Biochemist: The target is a DUF7662 domain-containing protein from Bacillaceae: MSRVNWSILFDFLNTKKEVSQITLTFEELEKILRNKLPESAFVYDAYWRNDKTHSQSRAWMNAGWKTIKPNPHEKKITFIR

The starting binder is a nanobody, numbered sequentially along its chain: DVQLVESGGGLVQAGGSLRVSCAASGRTSSILIMGWFRQAPGKEREFVAAIRWITGSTYYADSVKGRFTISRDSAKNTVYLQMNSLKPEDTAVYYCAASLGGYGGYSTSEKYYDYWGQGTQVTVSS

Folding the sequences together gives this model.
Amino acid sequence: MSRVNWSILFDFLNTKKEVSQITLTFEELEKILRNKLPESAFVYDAYWRNDKTHSQSRAWMNAGWKTIKPNPHEKKITFIR
Amino acid sequence: DVQLVESGGGLVQAGGSLRVSCAASGRTSSILIMGWFRQAPGKEREFVAAIRWITGSTYYADSVKGRFTISRDSAKNTVYLQMNSLKPEDTAVYYCAASLGGYGGYSTSEKYYDYWGQGTQVTVSS
């Protein structure tokens, strides 16, 4: 399996001009990315933290968005701006 | 903005079937959830069914599970509600709603829906 191309999330978030909060299920996010999320995304809150040392985080943060209150057990993620 | 137009309402005998439709137009590419609500005379508007647009995942109010089916035609930006085994209690104005934010997964609360149609009347006679 190829690594996740997080630029797809960057592009997706840049199209969301009309809202300041978006909640996606992991299933939706995998459809958007056309790839499976790694196991760490389902297990660790830290995977979703706003930390630019991680490529996924650079994607949403460079689009001007941040995650809030990540809880991977719920299998969804919320972005705000 | 998004515009939602319901159609297909009417009068039907108890035990019968009816399909209502909701066509979305405008900036529809941002829609994450389409849902149906209904309001009977003298009652508060209540959740009926929702579909998440990207995955097709569906959720139903307990009162309609097994009788109603929500579906979508992505090419036409249209959501349908197939209502089978109709009861007089299903008599209501049926409203289509759309969420751009996708709050709470399958949210049953009206406050999470950004756009609303004008409604279509469904009347189920005894």

Structural biologist: All structures and binding effects here are computed predictions, not measurements.

Biochemist: Would swapping the starting design, our reference, for the G101S, Y112D variant improve binding?

Structural biologist: No, a large setback is predicted. In the reference, binder G101 in CDR3 makes a backbone-to-backbone hydrogen bond with target T23, while Y112 has no lasting contact. The variant cannot be placed reliably on the target, so neither change can be singled out.

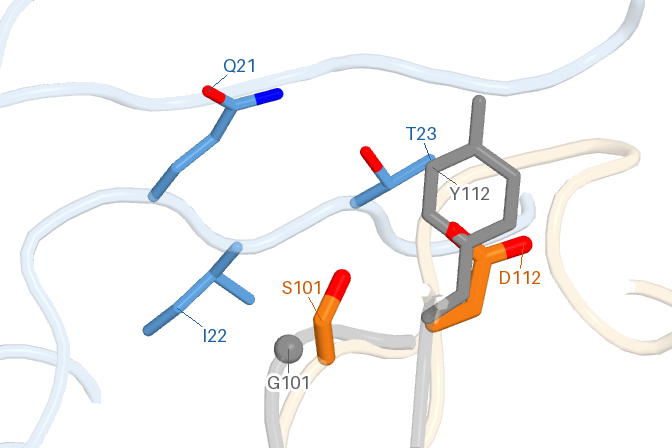
G101S and Y112D overlaid on the earlier pose, with old side chains gray, new ones orange and target Q21, I22 and T23 blue. Dashes in these pictures mark polar contacts in a single prediction; the discussion ignores those that don't recur across predictions.

Biochemist: After R52Y, G101L and Y103G, does binding go down?

Structural biologist: Yes, predicted binding falls sharply, and no convincing complex emerges. Binder R52 in CDR2 forms a salt bridge with target E28 and hydrogen-bonds to the target's T23 backbone, while binder Y103 rests against target Q21. Removing both the charge and that ring plausibly costs too much.

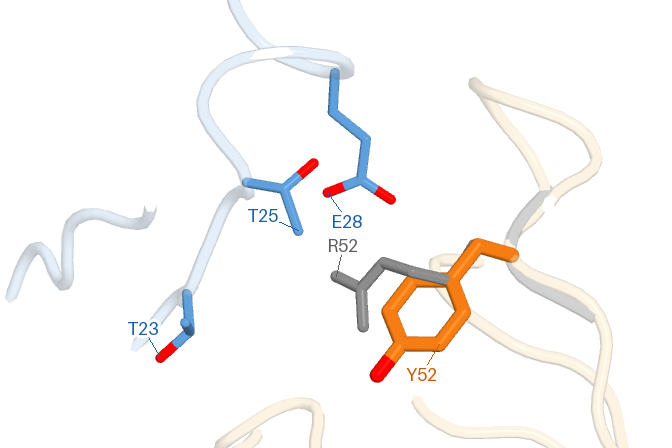
R52Y overlaid on the earlier pose, with target T23, T25 and E28.

Biochemist: Is L32K with G102L favourable or unfavourable?

Structural biologist: Strongly unfavourable in the prediction, with no dependable placement. Binder L32 in CDR1 grazes target I22, T23, L24 and E28, and binder G102 brushes target T23. Lysine may suit that partly hydrophobic patch poorly, or CDR3 may need glycine's flexibility.

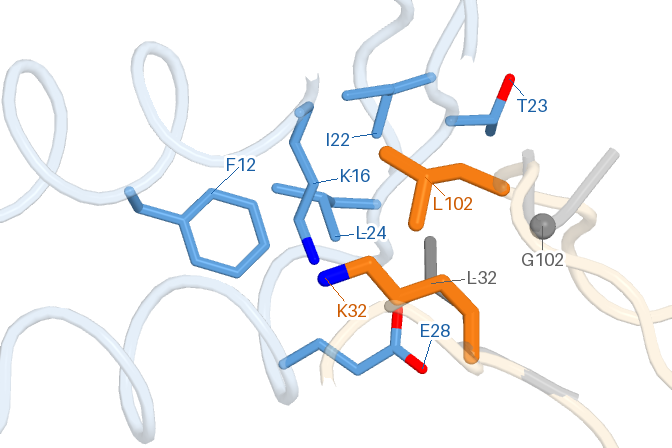
L32K and G102L overlaid on the earlier pose, with target I22, T23, L24 and E28.

Biochemist: Would G101R with Y103P hurt the binder's grip?

Structural biologist: No, binding is expected to hold steady, and the reference stays. Arginine keeps the backbone bond to target T23 and lies against target V19 and Q21. Proline gives up the tyrosine's contact with Q21, so gain and loss may cancel.

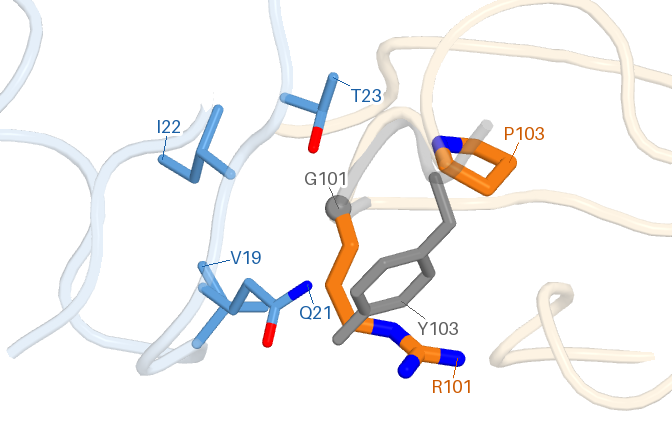
G101R and Y103P, with target V19, Q21, I22 and T23.

Biochemist: If we introduce G101Y, G102L and Y103N, should we expect improvement?

Structural biologist: No, expect a steep decline. This binder stretch normally runs beside target Q21 and T23, but the variant finds no clear binding position. Both trials containing G102L so far fare badly, which casts suspicion on it without isolating it.

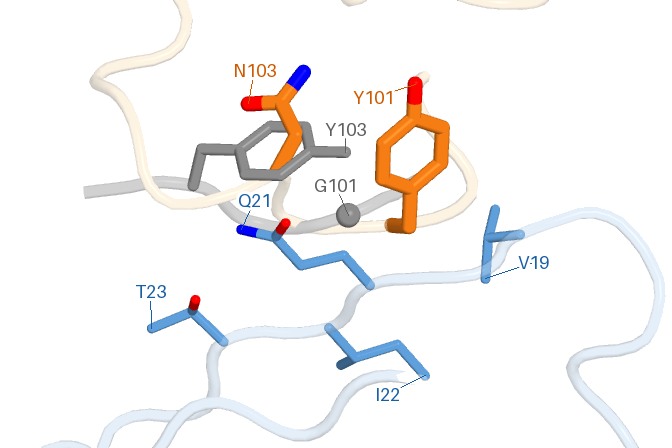
G101Y and Y103N, with target V19, Q21, I22 and T23.

Biochemist: Do R27N and Y103Q bring stronger binding than the reference?

Structural biologist: Yes, stronger binding is predicted, and this becomes the reference. In CDR1, N27 hydrogen-bonds to target E18 in place of arginine's salt bridge. Binder Q103 trades packing against target Q21 for a hydrogen bond to its backbone. Smaller polar groups may fit better, though either change could be responsible.

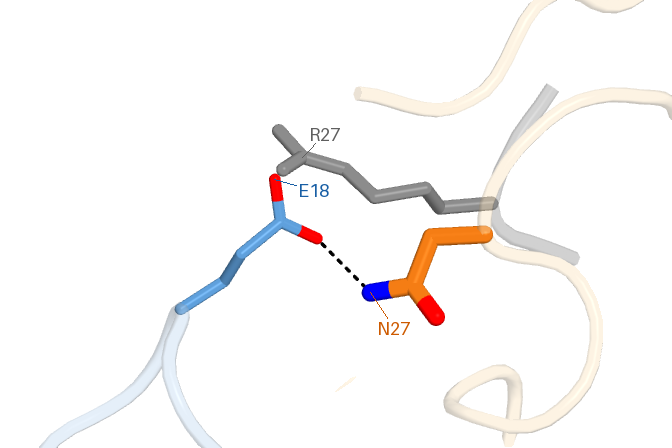
R27N, with target E18.

Biochemist: Would swapping the reference for its S57D, Y115M variant improve things?

Structural biologist: Yes, a predicted improvement, and both changes carry forward. The contacts explain it poorly: binder D57 sits near the like-charged target E27, and M115 loses tyrosine's faint contact with target E18. Binder T55 does gain packing against target K31, which may help.

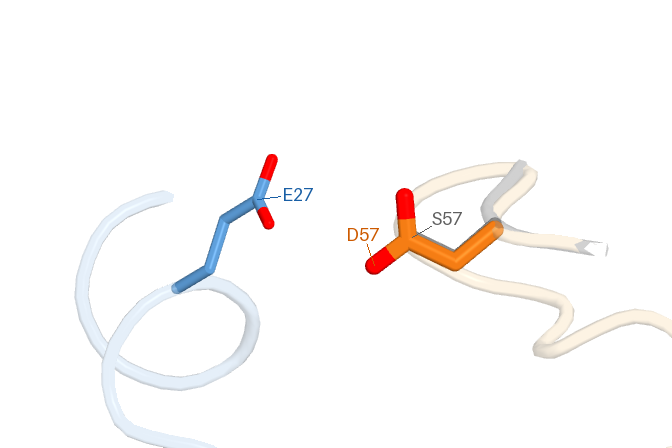
S57D, with target E27.

Biochemist: After I54E, G101R and Y106F, does binding drop?

Structural biologist: Yes, computed binding drops a long way. Binder I54 lies across target E28, K31 and I32, whereas glutamate keeps only I32 and may be repelled by E28. Binder T55 also loses target K31, and position 106 loses target K76. R101 keeps the backbone bond, so I suspect I54E most.

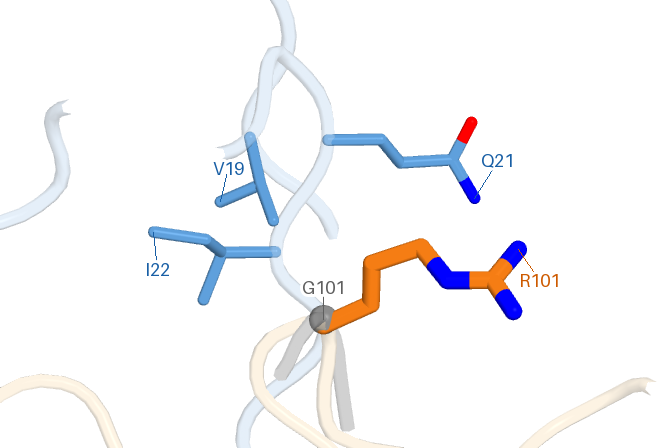
G101R, with target V19, Q21 and I22.

Biochemist: Are N27R, S30Y and Y106D together favourable or unfavourable?

Structural biologist: Unfavourable, as modelled. Binder R27 regains its salt bridge with target E18, and Y30 leans on that same glutamate, while D106 loses target K76. More contact with E18 apparently does not guarantee a better design.

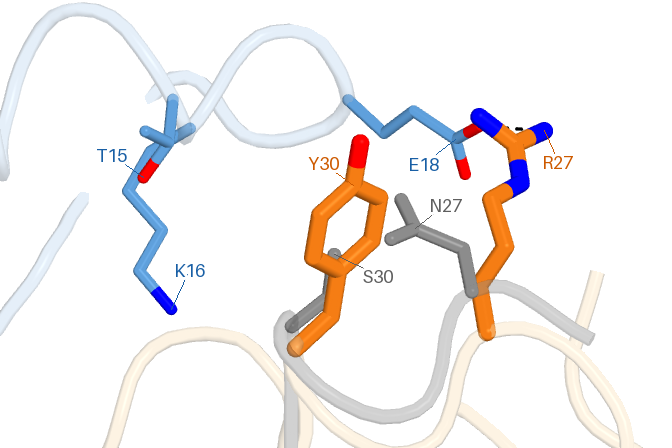
S30Y and N27R, with target T15, K16 and E18.

Biochemist: Would S29T, T55I and Y106H loosen the grip?

Structural biologist: No, predicted binding holds steady, so the reference stays. Binder I55 covers target E27, E28 and K31, as threonine does. Position 29 loses a backbone hydrogen bond to target K16, and 106 loses target K76, suggesting that neither contact is essential.

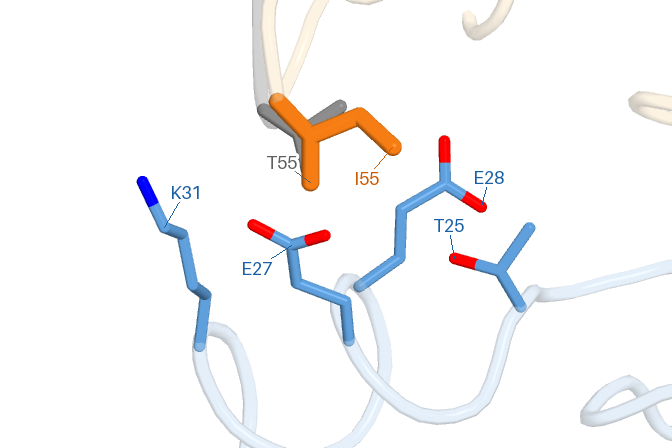
T55I, with target T25, E27, E28 and K31.

Biochemist: If we introduce T108S and M115Y, should the binder improve?

Structural biologist: No, expect a decline. Binder Y115 gains a hydrogen bond to target E18, but S29 loses its backbone bond to target K16. Position 108 makes no persistent contact either way, and this exchange of bonds does not clearly explain the result.

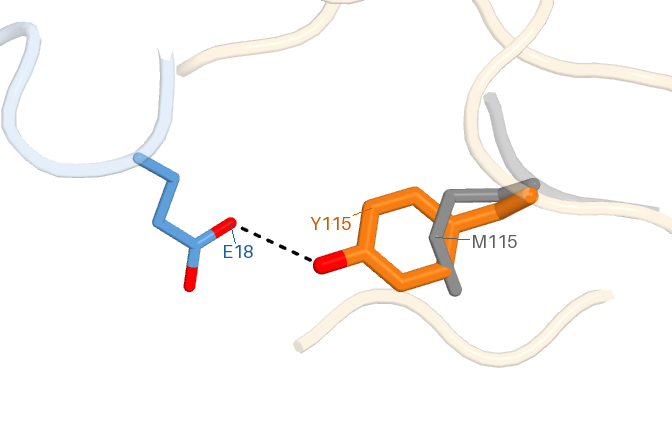
M115Y, with target E18.

Biochemist: Do S30D, I54V and L100A give stronger binding than the reference?

Structural biologist: No, predicted binding weakens greatly, leaving no trustworthy complex. Valine shortens the side chain covering target E28, K31 and I32, and alanine trims the leucine resting on target E18. Binder D30 would also bring negative charge near E18. Any of these could contribute.

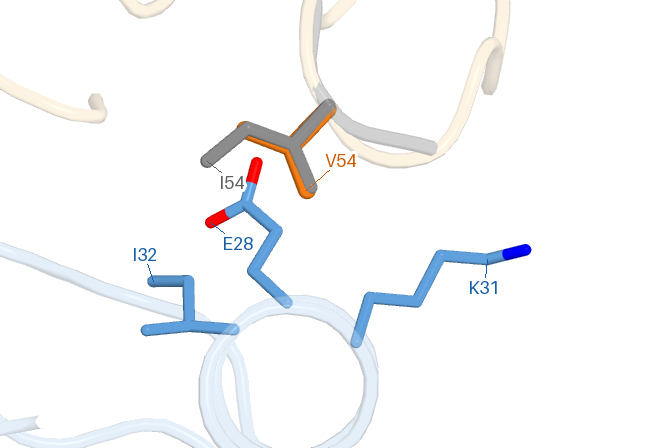
I54V overlaid on the earlier pose, with target E28, K31 and I32.

Biochemist: Would replacing the reference with the R52H, I54Y, G101S variant be an improvement?

Structural biologist: No, a major predicted setback, without a settled binding position. Histidine probably cannot reproduce the salt bridge from binder R52 to target E28, and tyrosine may be too bulky where I54 meets the target's helix.

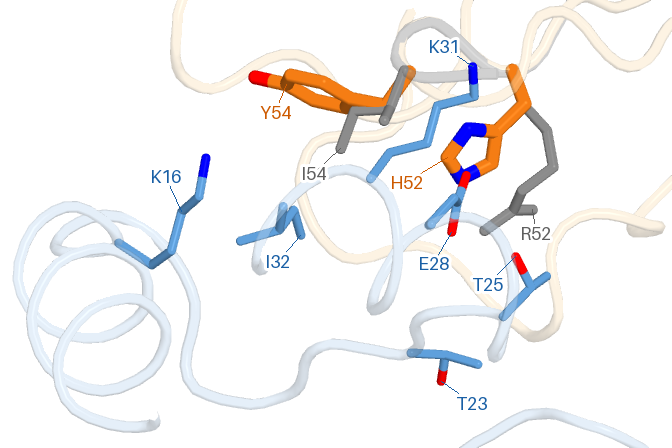
I54Y and R52H overlaid on the earlier pose, with target T25, E28, K31 and I32.

Biochemist: After G101S and Y106P, does binding go down?

Structural biologist: No, it stays level in the prediction, and the reference is unchanged. Binder S101 keeps the backbone bond to target T23, while proline loses target K76. Binder L32 gains packing against target I22, and R52 against target T25, perhaps compensating.

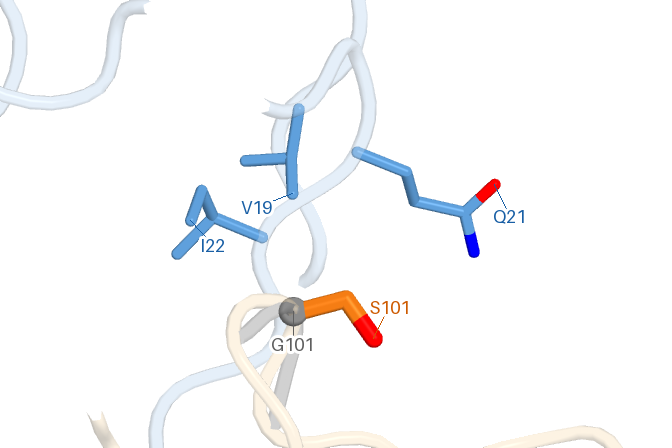
G101S, with target V19, Q21 and I22.

Biochemist: Is G101S with T108S and M115Y favourable or unfavourable?

Structural biologist: Favourable by prediction, making this the reference. Again binder Y115 bonds to target E18, and S29 loses target K16. Since T108S and M115Y without G101S do worse, the serine makes the difference in this background. It preserves the bond to target T23, and binder R52 again gains target T25, so the benefit may come from a small shift in seating.

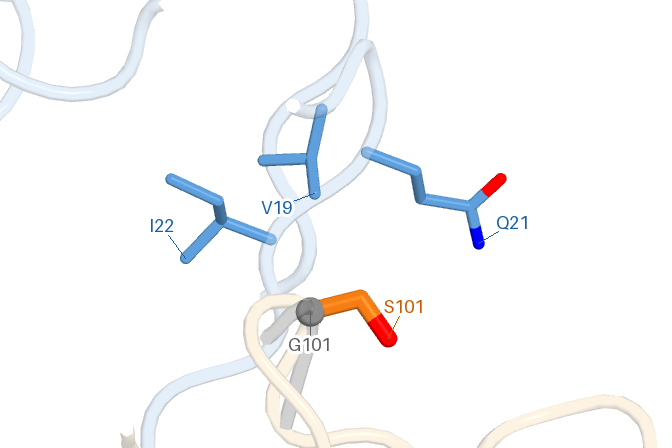
G101S, shown beside target V19, Q21 and I22.

Biochemist: Would N27D with L100P hurt the grip?

Structural biologist: Yes, it is expected to weaken binding. Binder N27's hydrogen bond to target E18 gives way to two neighbouring negative charges, a likely penalty. Proline contacts target V19 where leucine contacts E18. Binder S29 recovers its bond to target K16, apparently not enough to compensate.

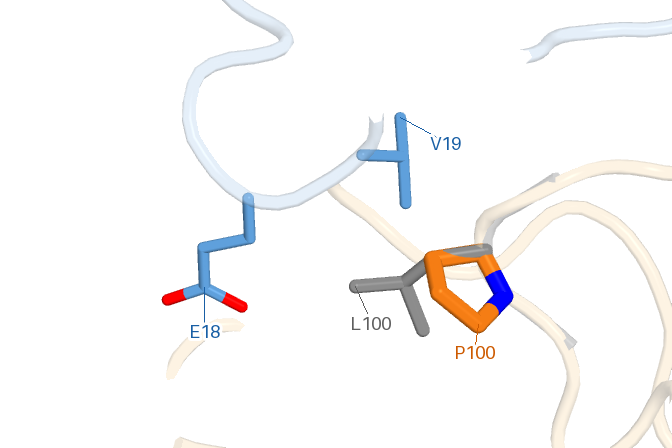
L100P, with target E18 and V19.

Biochemist: If we introduce L32Y and T55H, should we expect improvement?

Structural biologist: No, expect a large decline, with no reliable placement. Binder L32 now sits against target L24, and T55 against target E27, E28 and K31. A ring may crowd either site.

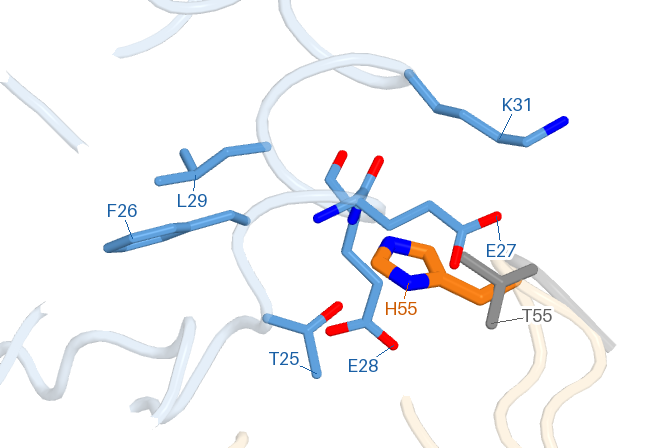
T55H overlaid on the earlier pose, with target T25, E27, E28 and K31.

Biochemist: Which design comes out best overall?

Structural biologist: The one carrying R27N, S57D, G101S, Y103Q and T108S, with tyrosine restored at 115. Its predicted binding is far better than the start's, and its modelled interface is moderately confident: DVQLVESGGGLVQAGGSLRVSCAASGNTSSILIMGWFRQAPGKEREFVAAIRWITGDTYYADSVKGRFTISRDSAKNTVYLQMNSLKPEDTAVYYCAASLSGQGGYSSSEKYYDYWGQGTQVTVSS

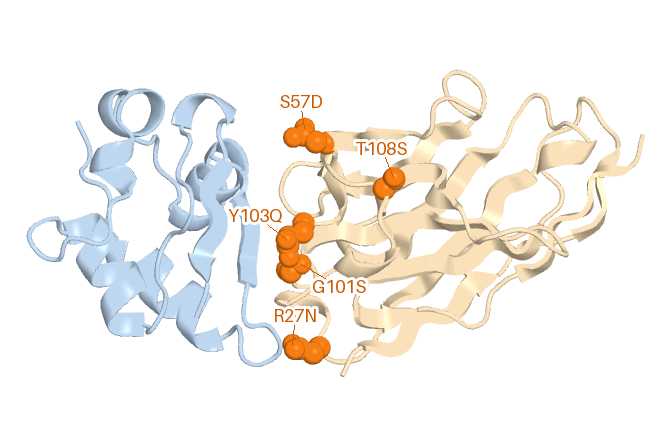
The whole final complex, with the target pale blue, the binder pale orange and side chains that differ from the start as orange spheres.

Biochemist: What does this target want from a binder?

Structural biologist: At the target's helix, the predictions favour binder R52 pairing with target E28, an aliphatic I54 across target E28, K31 and I32, and threonine or isoleucine at 55. Along the target's strand, they favour binder L32 against target L24, glutamine at 103 beside target Q21, and a backbone bond from 101 to target T23. Serine at 101 helps in one combination, though not in all, and 102 is best left as glycine. Around target E18, they favour binder L100 for packing, with neutral hydrogen-bond donors at 27 and, alongside S101, at 115.

They disfavour replacing binder R52, placing acids at 27, 30 or 54, shrinking 54 and 100, putting lysine at 32, or adding rings at 32, 54 or 55. Those warnings are inferences from combined changes, and like charges are not always ruled out: the best design keeps binder D57 near target E27 and binder D1 near target E18.